# Shaping a Minibinder Against an HPt Domain

A tyrosine lay at the heart of the binding site on this target, an HPt domain-containing protein from a Rhodospirillaceae bacterium. A 94-residue minibinder met it with its third and fourth helices. None of these binders was made or assayed, and all structures and binding effects are predictions.

Target sequence: MASEPGPAIDLDHLGIYTQGNRDLELELLTMFLPNAQGYVDAMAEQAEVVHDSEAWWMSAHSLKGVSLGVGAGQLAELAEAAELLRDGAAHRRQEQIAALRSALERVRRFVAELG

Starting binder: SNAEIAKFLVEVFAKAREEKDPEEAAEELKEELEENGIEGIDEDKLKEAANIVNIGNGPRFRKALLKVLVNALENYGFSEEFIEEFKREFEKYL

Here is the predicted structure of the unmutated complex.
């Protein structure tokens, strides 16, 4: 299921909304990145709290939604996996955060090369 | 009418930005659109559009969002008349 990552951003998906306009793609993605980073940072703060899982789930759910919106498939899959860790061990959630940070860095590099 | 449906669609996107679960709001919209005779809207694509309304914040994003949503409506085959009504209703949120 998540054995190999897809492209950082599915531009065909995003093209439904941008019609191939590179400036609009960059505008959306540069707004997406700080919001996605904010969700991951919030999750990182919450990864050490074993019994407070609602905030974790809400951040993961939001990250999944915005990732699906821009076509960030790997981030969306990892965020969905994070939702399933809402009652999981803290070290599992911390490992998920590392995966999320790596996937977000992939998107950031993709956006830098696109612009 | 197109005006009523366009206003309702804008209200669903506004609700999606206010709600924790924009996908649930999109599901409600699909059901109501079908009850009013609007068929053929793919639920997954409606949920996807509801998710895209939350990828950014602020006035610059809202201006970009209007263009994004208009492009999607064109790609899904909505009439120019409907799209103009949608633009008019959406501008209340800019």

Each variant was built on the best design so far, the baseline, and compared with it. Substitutions always refer to the binder.

## Methionine in place of Lys20, serine in place of Asn75

Loop residue Lys20 grazed the target's His61, while Asn75, on helix 4, hydrogen-bonded to the backbone of target Ile16. In our computational screen, the pair of substitutions was predicted to weaken binding. Neither new residue kept a steady contact. Although binder Glu48 gained a hydrogen bond to target Tyr17, it apparently did not compensate.

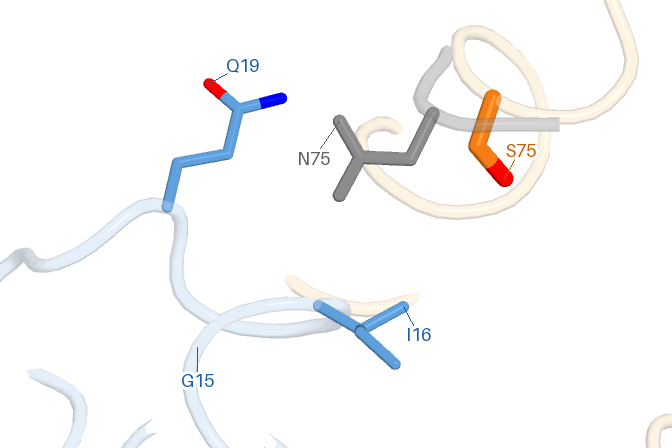
Serine in place of Asn75 near target Gly15, Ile16 and Gln19, with the old side chain gray, the new one orange and the target blue. Each close-up shows one of several predicted models, with close polar atoms joined by dashes; the discussion ignores those that don't recur across predictions.

## Arginine in place of Gly56, glutamine in place of Asn57

Both loop residues brushed the target's Asn35, and Gly56 also brushed its Met31. When it came to this pair, predicted binding got much worse. No reliable bound arrangement emerged. The loop may have lacked room for larger residues, though either substitution could have been responsible.

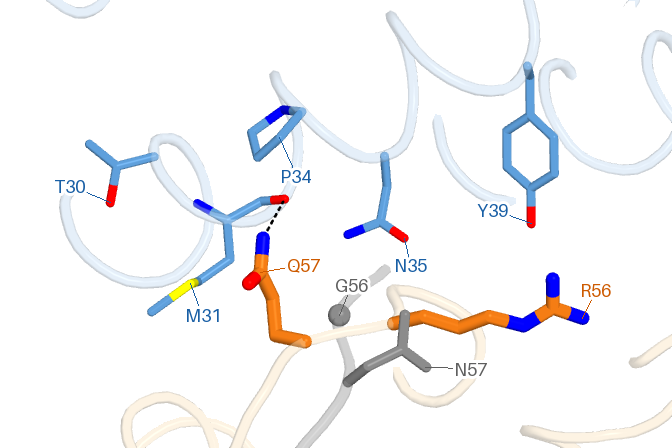
Arginine in place of Gly56 and glutamine in place of Asn57, near target Met31, Pro34 and Asn35.

## Leucine in place of Ala64

Ala64, on helix 4, rested against target Glu27. There was reason to expect that leucine would make binding stronger. The longer side chain kept that contact and reached the target's Leu24, Leu28 and Met31, probably covering nonpolar surface beyond the reach of a methyl group. Binder Ala72 also gained a backbone hydrogen bond with target Ile16. This variant became the baseline.

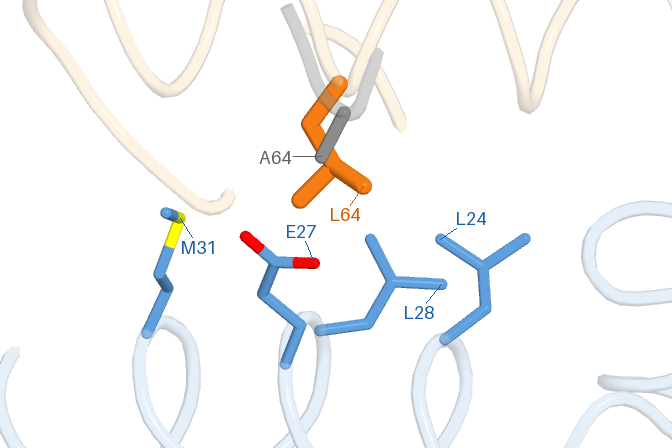
Leucine in place of Ala64, with target Leu24, Glu27, Leu28 and Met31.

## Isoleucine in place of Phe61, glutamine in place of Asn71

On helix 4, Phe61 lay against target Met31, while Asn71 touched target Tyr17 and Gln19 and hydrogen-bonded to the tyrosine's backbone. Our screen predicted that these substitutions would greatly weaken binding. The complex could not be modelled with confidence. Removing the aromatic ring or lengthening the amide side chain might each have spoiled the fit.

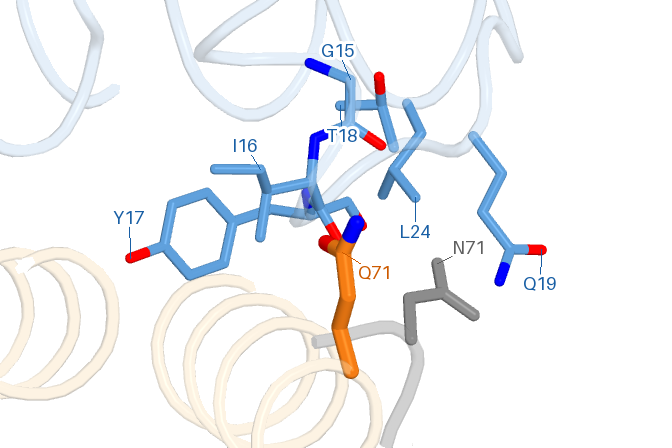
Glutamine in place of Asn71, overlaid on the baseline's pose near target Tyr17, Thr18 and Gln19.

## Glycine in place of Asn51, lysine in place of Arg60

Asn51, on helix 3, sat against target Gly65, and Arg60, on helix 4, skimmed target Glu27 and Met31. With these substitutions, predicted binding stayed about where it was. Glycine made only glancing contacts and lysine no steady ones. New polar contacts, including a salt bridge from binder Glu23 to target Lys64, may have offset lost packing on target Leu24. The baseline was kept.

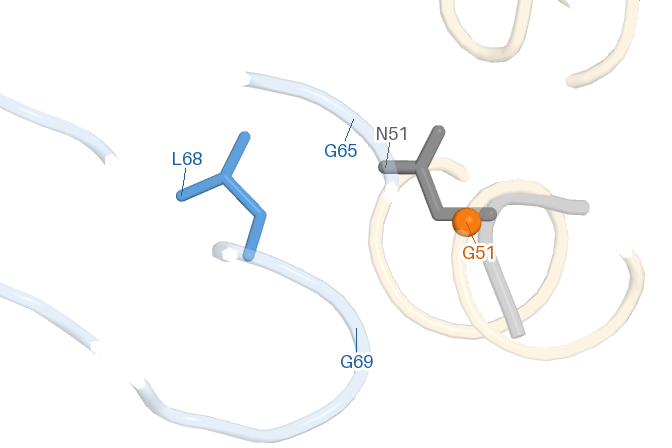
Glycine in place of Asn51, with target Gly65, Leu68 and Gly69.

## Histidine in place of Glu48

Glu48, on helix 3, leaned on the target's His13. Histidine here was expected to make binding stronger. It hydrogen-bonded to target His13 and the backbone of target Gly69, and packed against both as well as Tyr17. A flat ring that can donate and accept hydrogen bonds plausibly suited this partly aromatic, partly polar corner. The substitution was carried forward.

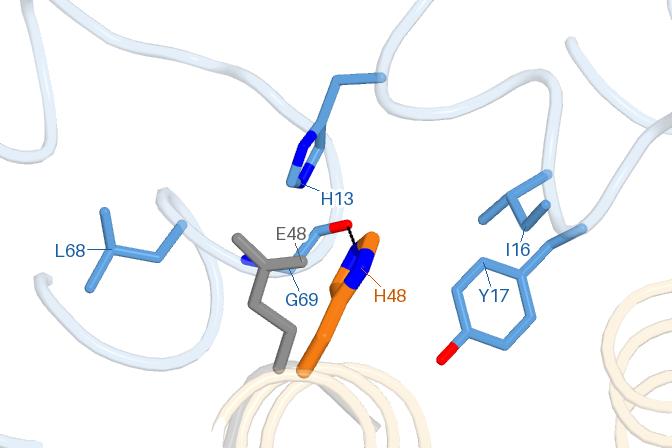
Histidine in place of Glu48, with target His13, Tyr17 and Gly69.

## Tryptophan in place of Tyr76

Tyr76, on helix 4, packed against target Ile16. In our computational screen, tryptophan was predicted to weaken binding. The larger ring only grazed Ile16, and binder His48 lost its contacts with target Tyr17 and Gly69. The extra bulk may have shifted how the binder sat.

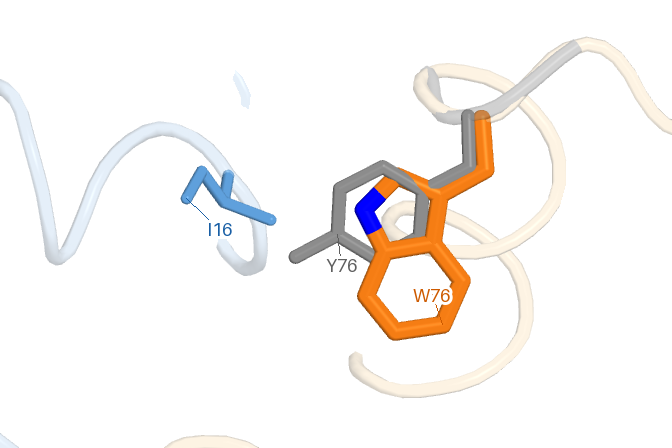
Tryptophan in place of Tyr76, beside target Ile16.

## Asparagine in place of Ala49

The backbone of Ala49, on helix 3, hydrogen-bonded to target Tyr17. When it came to asparagine, modelled binding got far worse. It kept that bond and added another to Tyr17 through its side chain, but neighboring His48 lost its hydrogen bonds to target His13 and Gly69 and its packing on Tyr17. The new bond apparently came at the expense of a better arrangement.

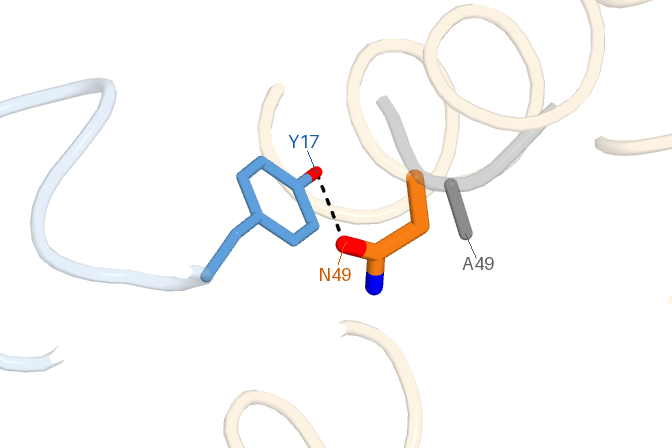
Asparagine in place of Ala49, beside target Tyr17.

## Leucine in place of Gly56, tryptophan in place of Tyr76

Gly56 lightly touched target Met31 and Asn35, and Tyr76 rested on target Ile16. There was reason to expect much weaker binding from this pair. No dependable docking was found. Since the tryptophan alone had been less damaging, the leucine probably contributed, perhaps by crowding the loop.

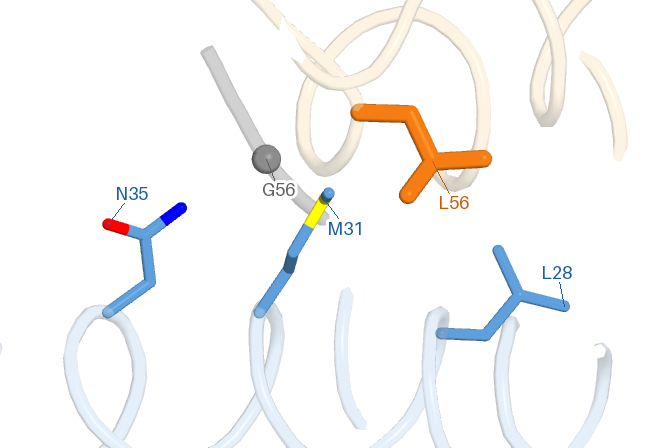
Leucine in place of Gly56, overlaid on the baseline's pose near target Leu28, Met31 and Asn35.

## Asparagine in place of Ile55, serine in place of Leu69

Ile55, on helix 3, nestled among target Leu28, Val66 and Val70, its backbone hydrogen-bonded to target Asn35. Leu69, on helix 4, touched target Tyr17. Our screen predicted that these substitutions would sharply weaken binding. The binder's placement became uncertain. Both made a nonpolar contact residue polar, which likely cost hydrophobic packing, although their effects could not be separated.

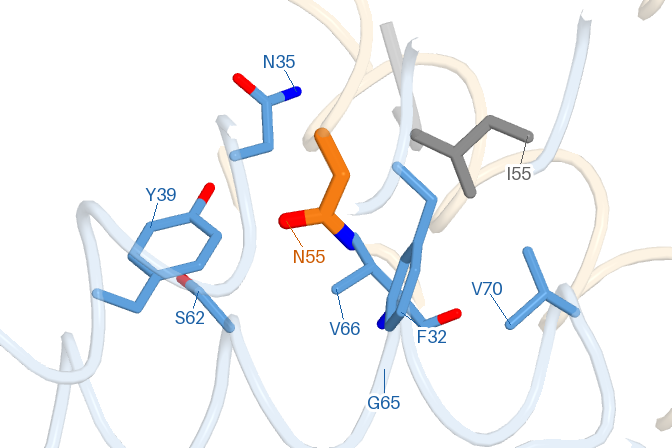
Asparagine in place of Ile55, overlaid on the baseline's pose near target Phe32, Asn35, Val66 and Val70.

## Serine in place of Asn75

Asn75 hydrogen-bonded to the backbone of target Ile16. With serine as the only substitution, predicted binding got worse. Serine kept the bond and packed against Ile16, while binder Leu69 lost touch with target Tyr17 and binder Val68 gained contact with target Leu28. These small shifts did not clearly explain the decline.

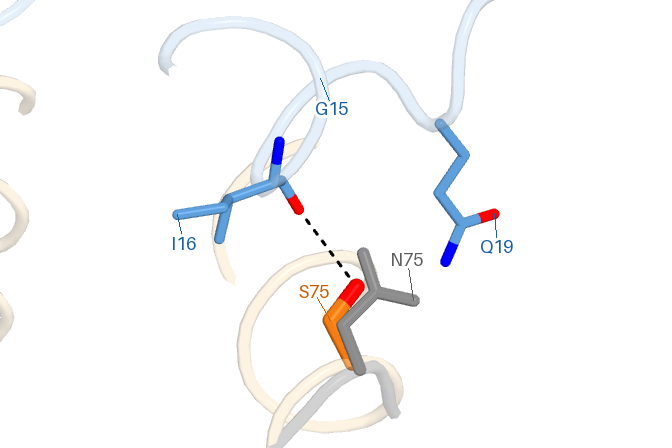
Serine in place of Asn75, with target Gly15, Ile16 and Gln19.

## Leucine in place of Ile55

Ile55 occupied the hydrophobic patch formed by target Leu28, Val66 and Val70. Leucine, its isomer, was expected to make binding far weaker. It kept both valine contacts and the backbone bond to target Asn35, but traded Leu28 for target Phe32. Binder His48 also lost its hydrogen bonds to target His13 and Gly69 and its packing on Tyr17. Moving the side chain's branch point may have reseated helix 3, suggesting that shape mattered as well as hydrophobicity.

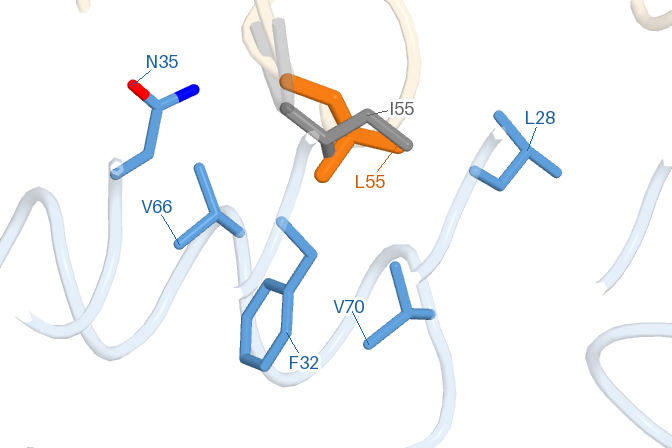
Leucine in place of Ile55, with target Leu28, Phe32, Val66 and Val70.

## Leucine in place of Ala3 and of Val68

Ala3, on helix 1, had no steady target contact, whereas Val68, on helix 4, touched target Tyr17 and Leu24. In our computational screen, the two leucines were predicted to strengthen binding. Leu3 stayed clear of the target, Leu68 packed against target Tyr17, Thr18 and Leu28, and binder Ile55 gained contact with target Phe32. The longer reach at position 68 was the likelier cause, but neither substitution was tried alone. Both entered the baseline.

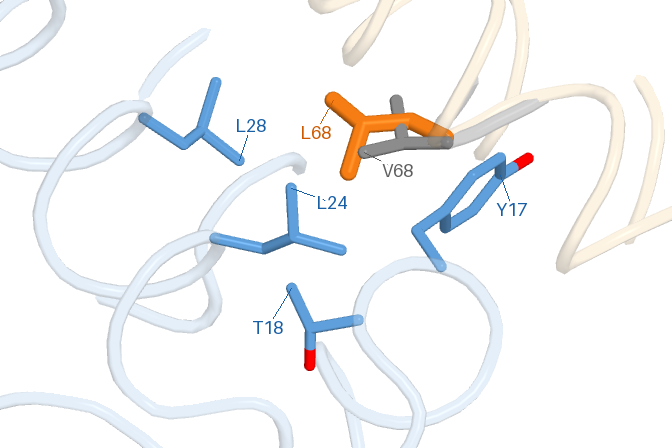
Leucine in place of Val68, with target Tyr17, Thr18, Leu24 and Leu28.

## Serine in place of Glu4

Glu4, on helix 1, made no lasting contact with the target. When it came to serine, predicted binding stayed roughly where it was. Serine made no contact either, consistent with a position away from the interface. The baseline stood.

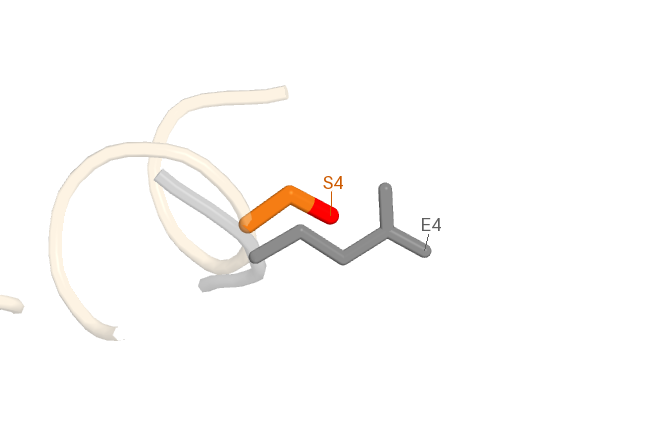
Serine in place of Glu4, with no target residue close enough to draw.

## Asparagine in place of Phe61, serine in place of Asn75

Phe61 packed against target Met31, and Asn75 bonded to the backbone of target Ile16. There was reason to expect that this pair would make binding much weaker. Both contacts survived, but binder His48 lost its hydrogen bonds to target His13 and Gly69, and binder Ile55 left target Val70. Serine alone had cost less on an earlier baseline, so losing the aromatic ring probably added to the damage.

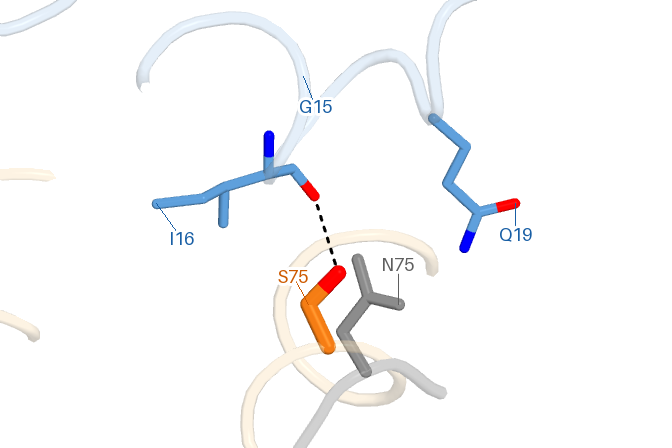
Serine in place of Asn75, near target Gly15, Ile16 and Gln19.

## Glutamate in place of His48, lysine in place of Arg88

His48 engaged target His13, Tyr17 and Gly69, while Arg88, on helix 5, had no steady target contact. Our screen predicted that these substitutions would weaken binding. Glutamate hydrogen-bonded to and packed against His13 but reached neither of the others, and lysine stayed clear. Together with the earlier single substitution at position 48, this pointed to the loss of the histidine ring.

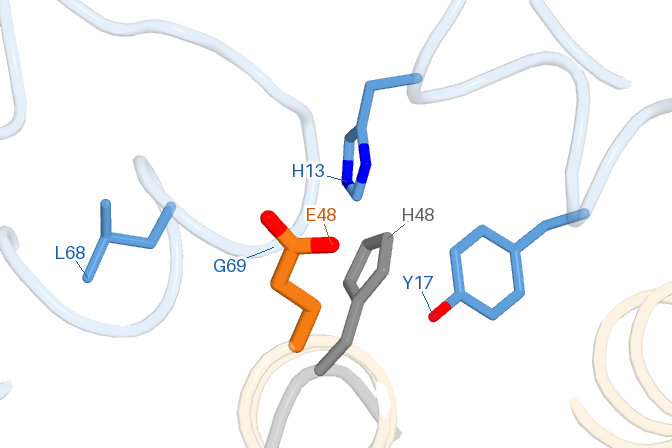
Glutamate in place of His48, with target His13, Tyr17 and Gly69.

## Valine in place of Gly56

Gly56 made only a glancing contact with target Asn35. With valine there, predicted binding got far worse. As in both earlier variants that replaced this glycine, no trustworthy complex emerged. The loop probably needed either glycine's small size or the backbone angles it allows.

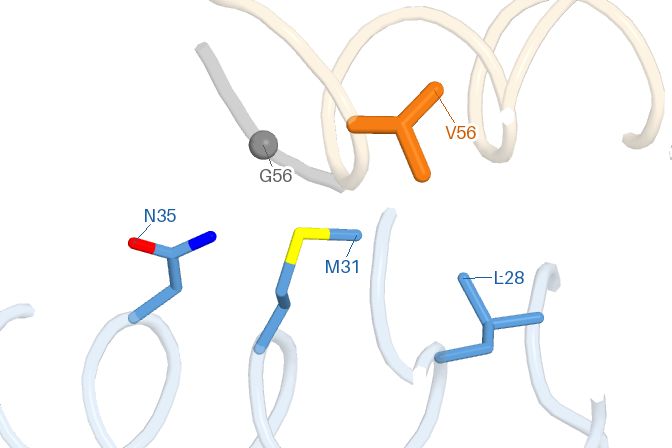
Valine in place of Gly56, near target Leu28, Met31 and Asn35.

## What the predictions favor

The best design carried leucine in place of Ala3, Ala64 and Val68, and histidine in place of Glu48. It was predicted to bind far better than the starting binder, with a confidently modelled interface.

Best design: SNLEIAKFLVEVFAKAREEKDPEEAAEELKEELEENGIEGIDEDKLKHAANIVNIGNGPRFRKLLLKLLVNALENYGFSEEFIEEFKREFEKYL

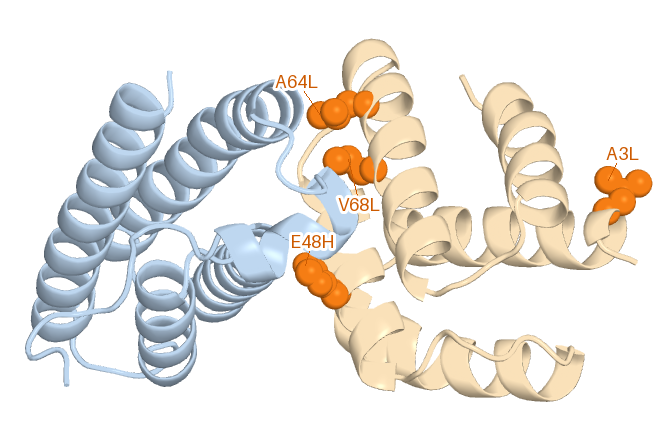
The whole complex, with the target pale blue, the binder pale orange and side chains that differ from the start as orange spheres.

The predictions favored close nonpolar packing over the target's Tyr17, Leu28, Met31 and neighboring valines. On the binder, that meant isoleucine at 55, leucine at 64 and, less certainly, leucine at 68 and phenylalanine at 61. Ile52 and Ala72 also packed against target Tyr17, though neither was varied.

Around this core, the models preferred histidine at binder position 48, bridging target His13, Tyr17 and Gly69, and asparagine at 75 and tyrosine at 76 against target Ile16. Binder Asn71 and Glu74 supplied further hydrogen bonds to the target's Tyr17 backbone and Gln19, but their individual worth was not established.

The predictions argued against replacing the binder's Gly56, reshaping Ile55, enlarging Tyr76 or putting asparagine in place of Ala49. An added hydrogen bond or a larger side chain was no guarantee of stronger predicted binding, especially when it disturbed the contacts of His48.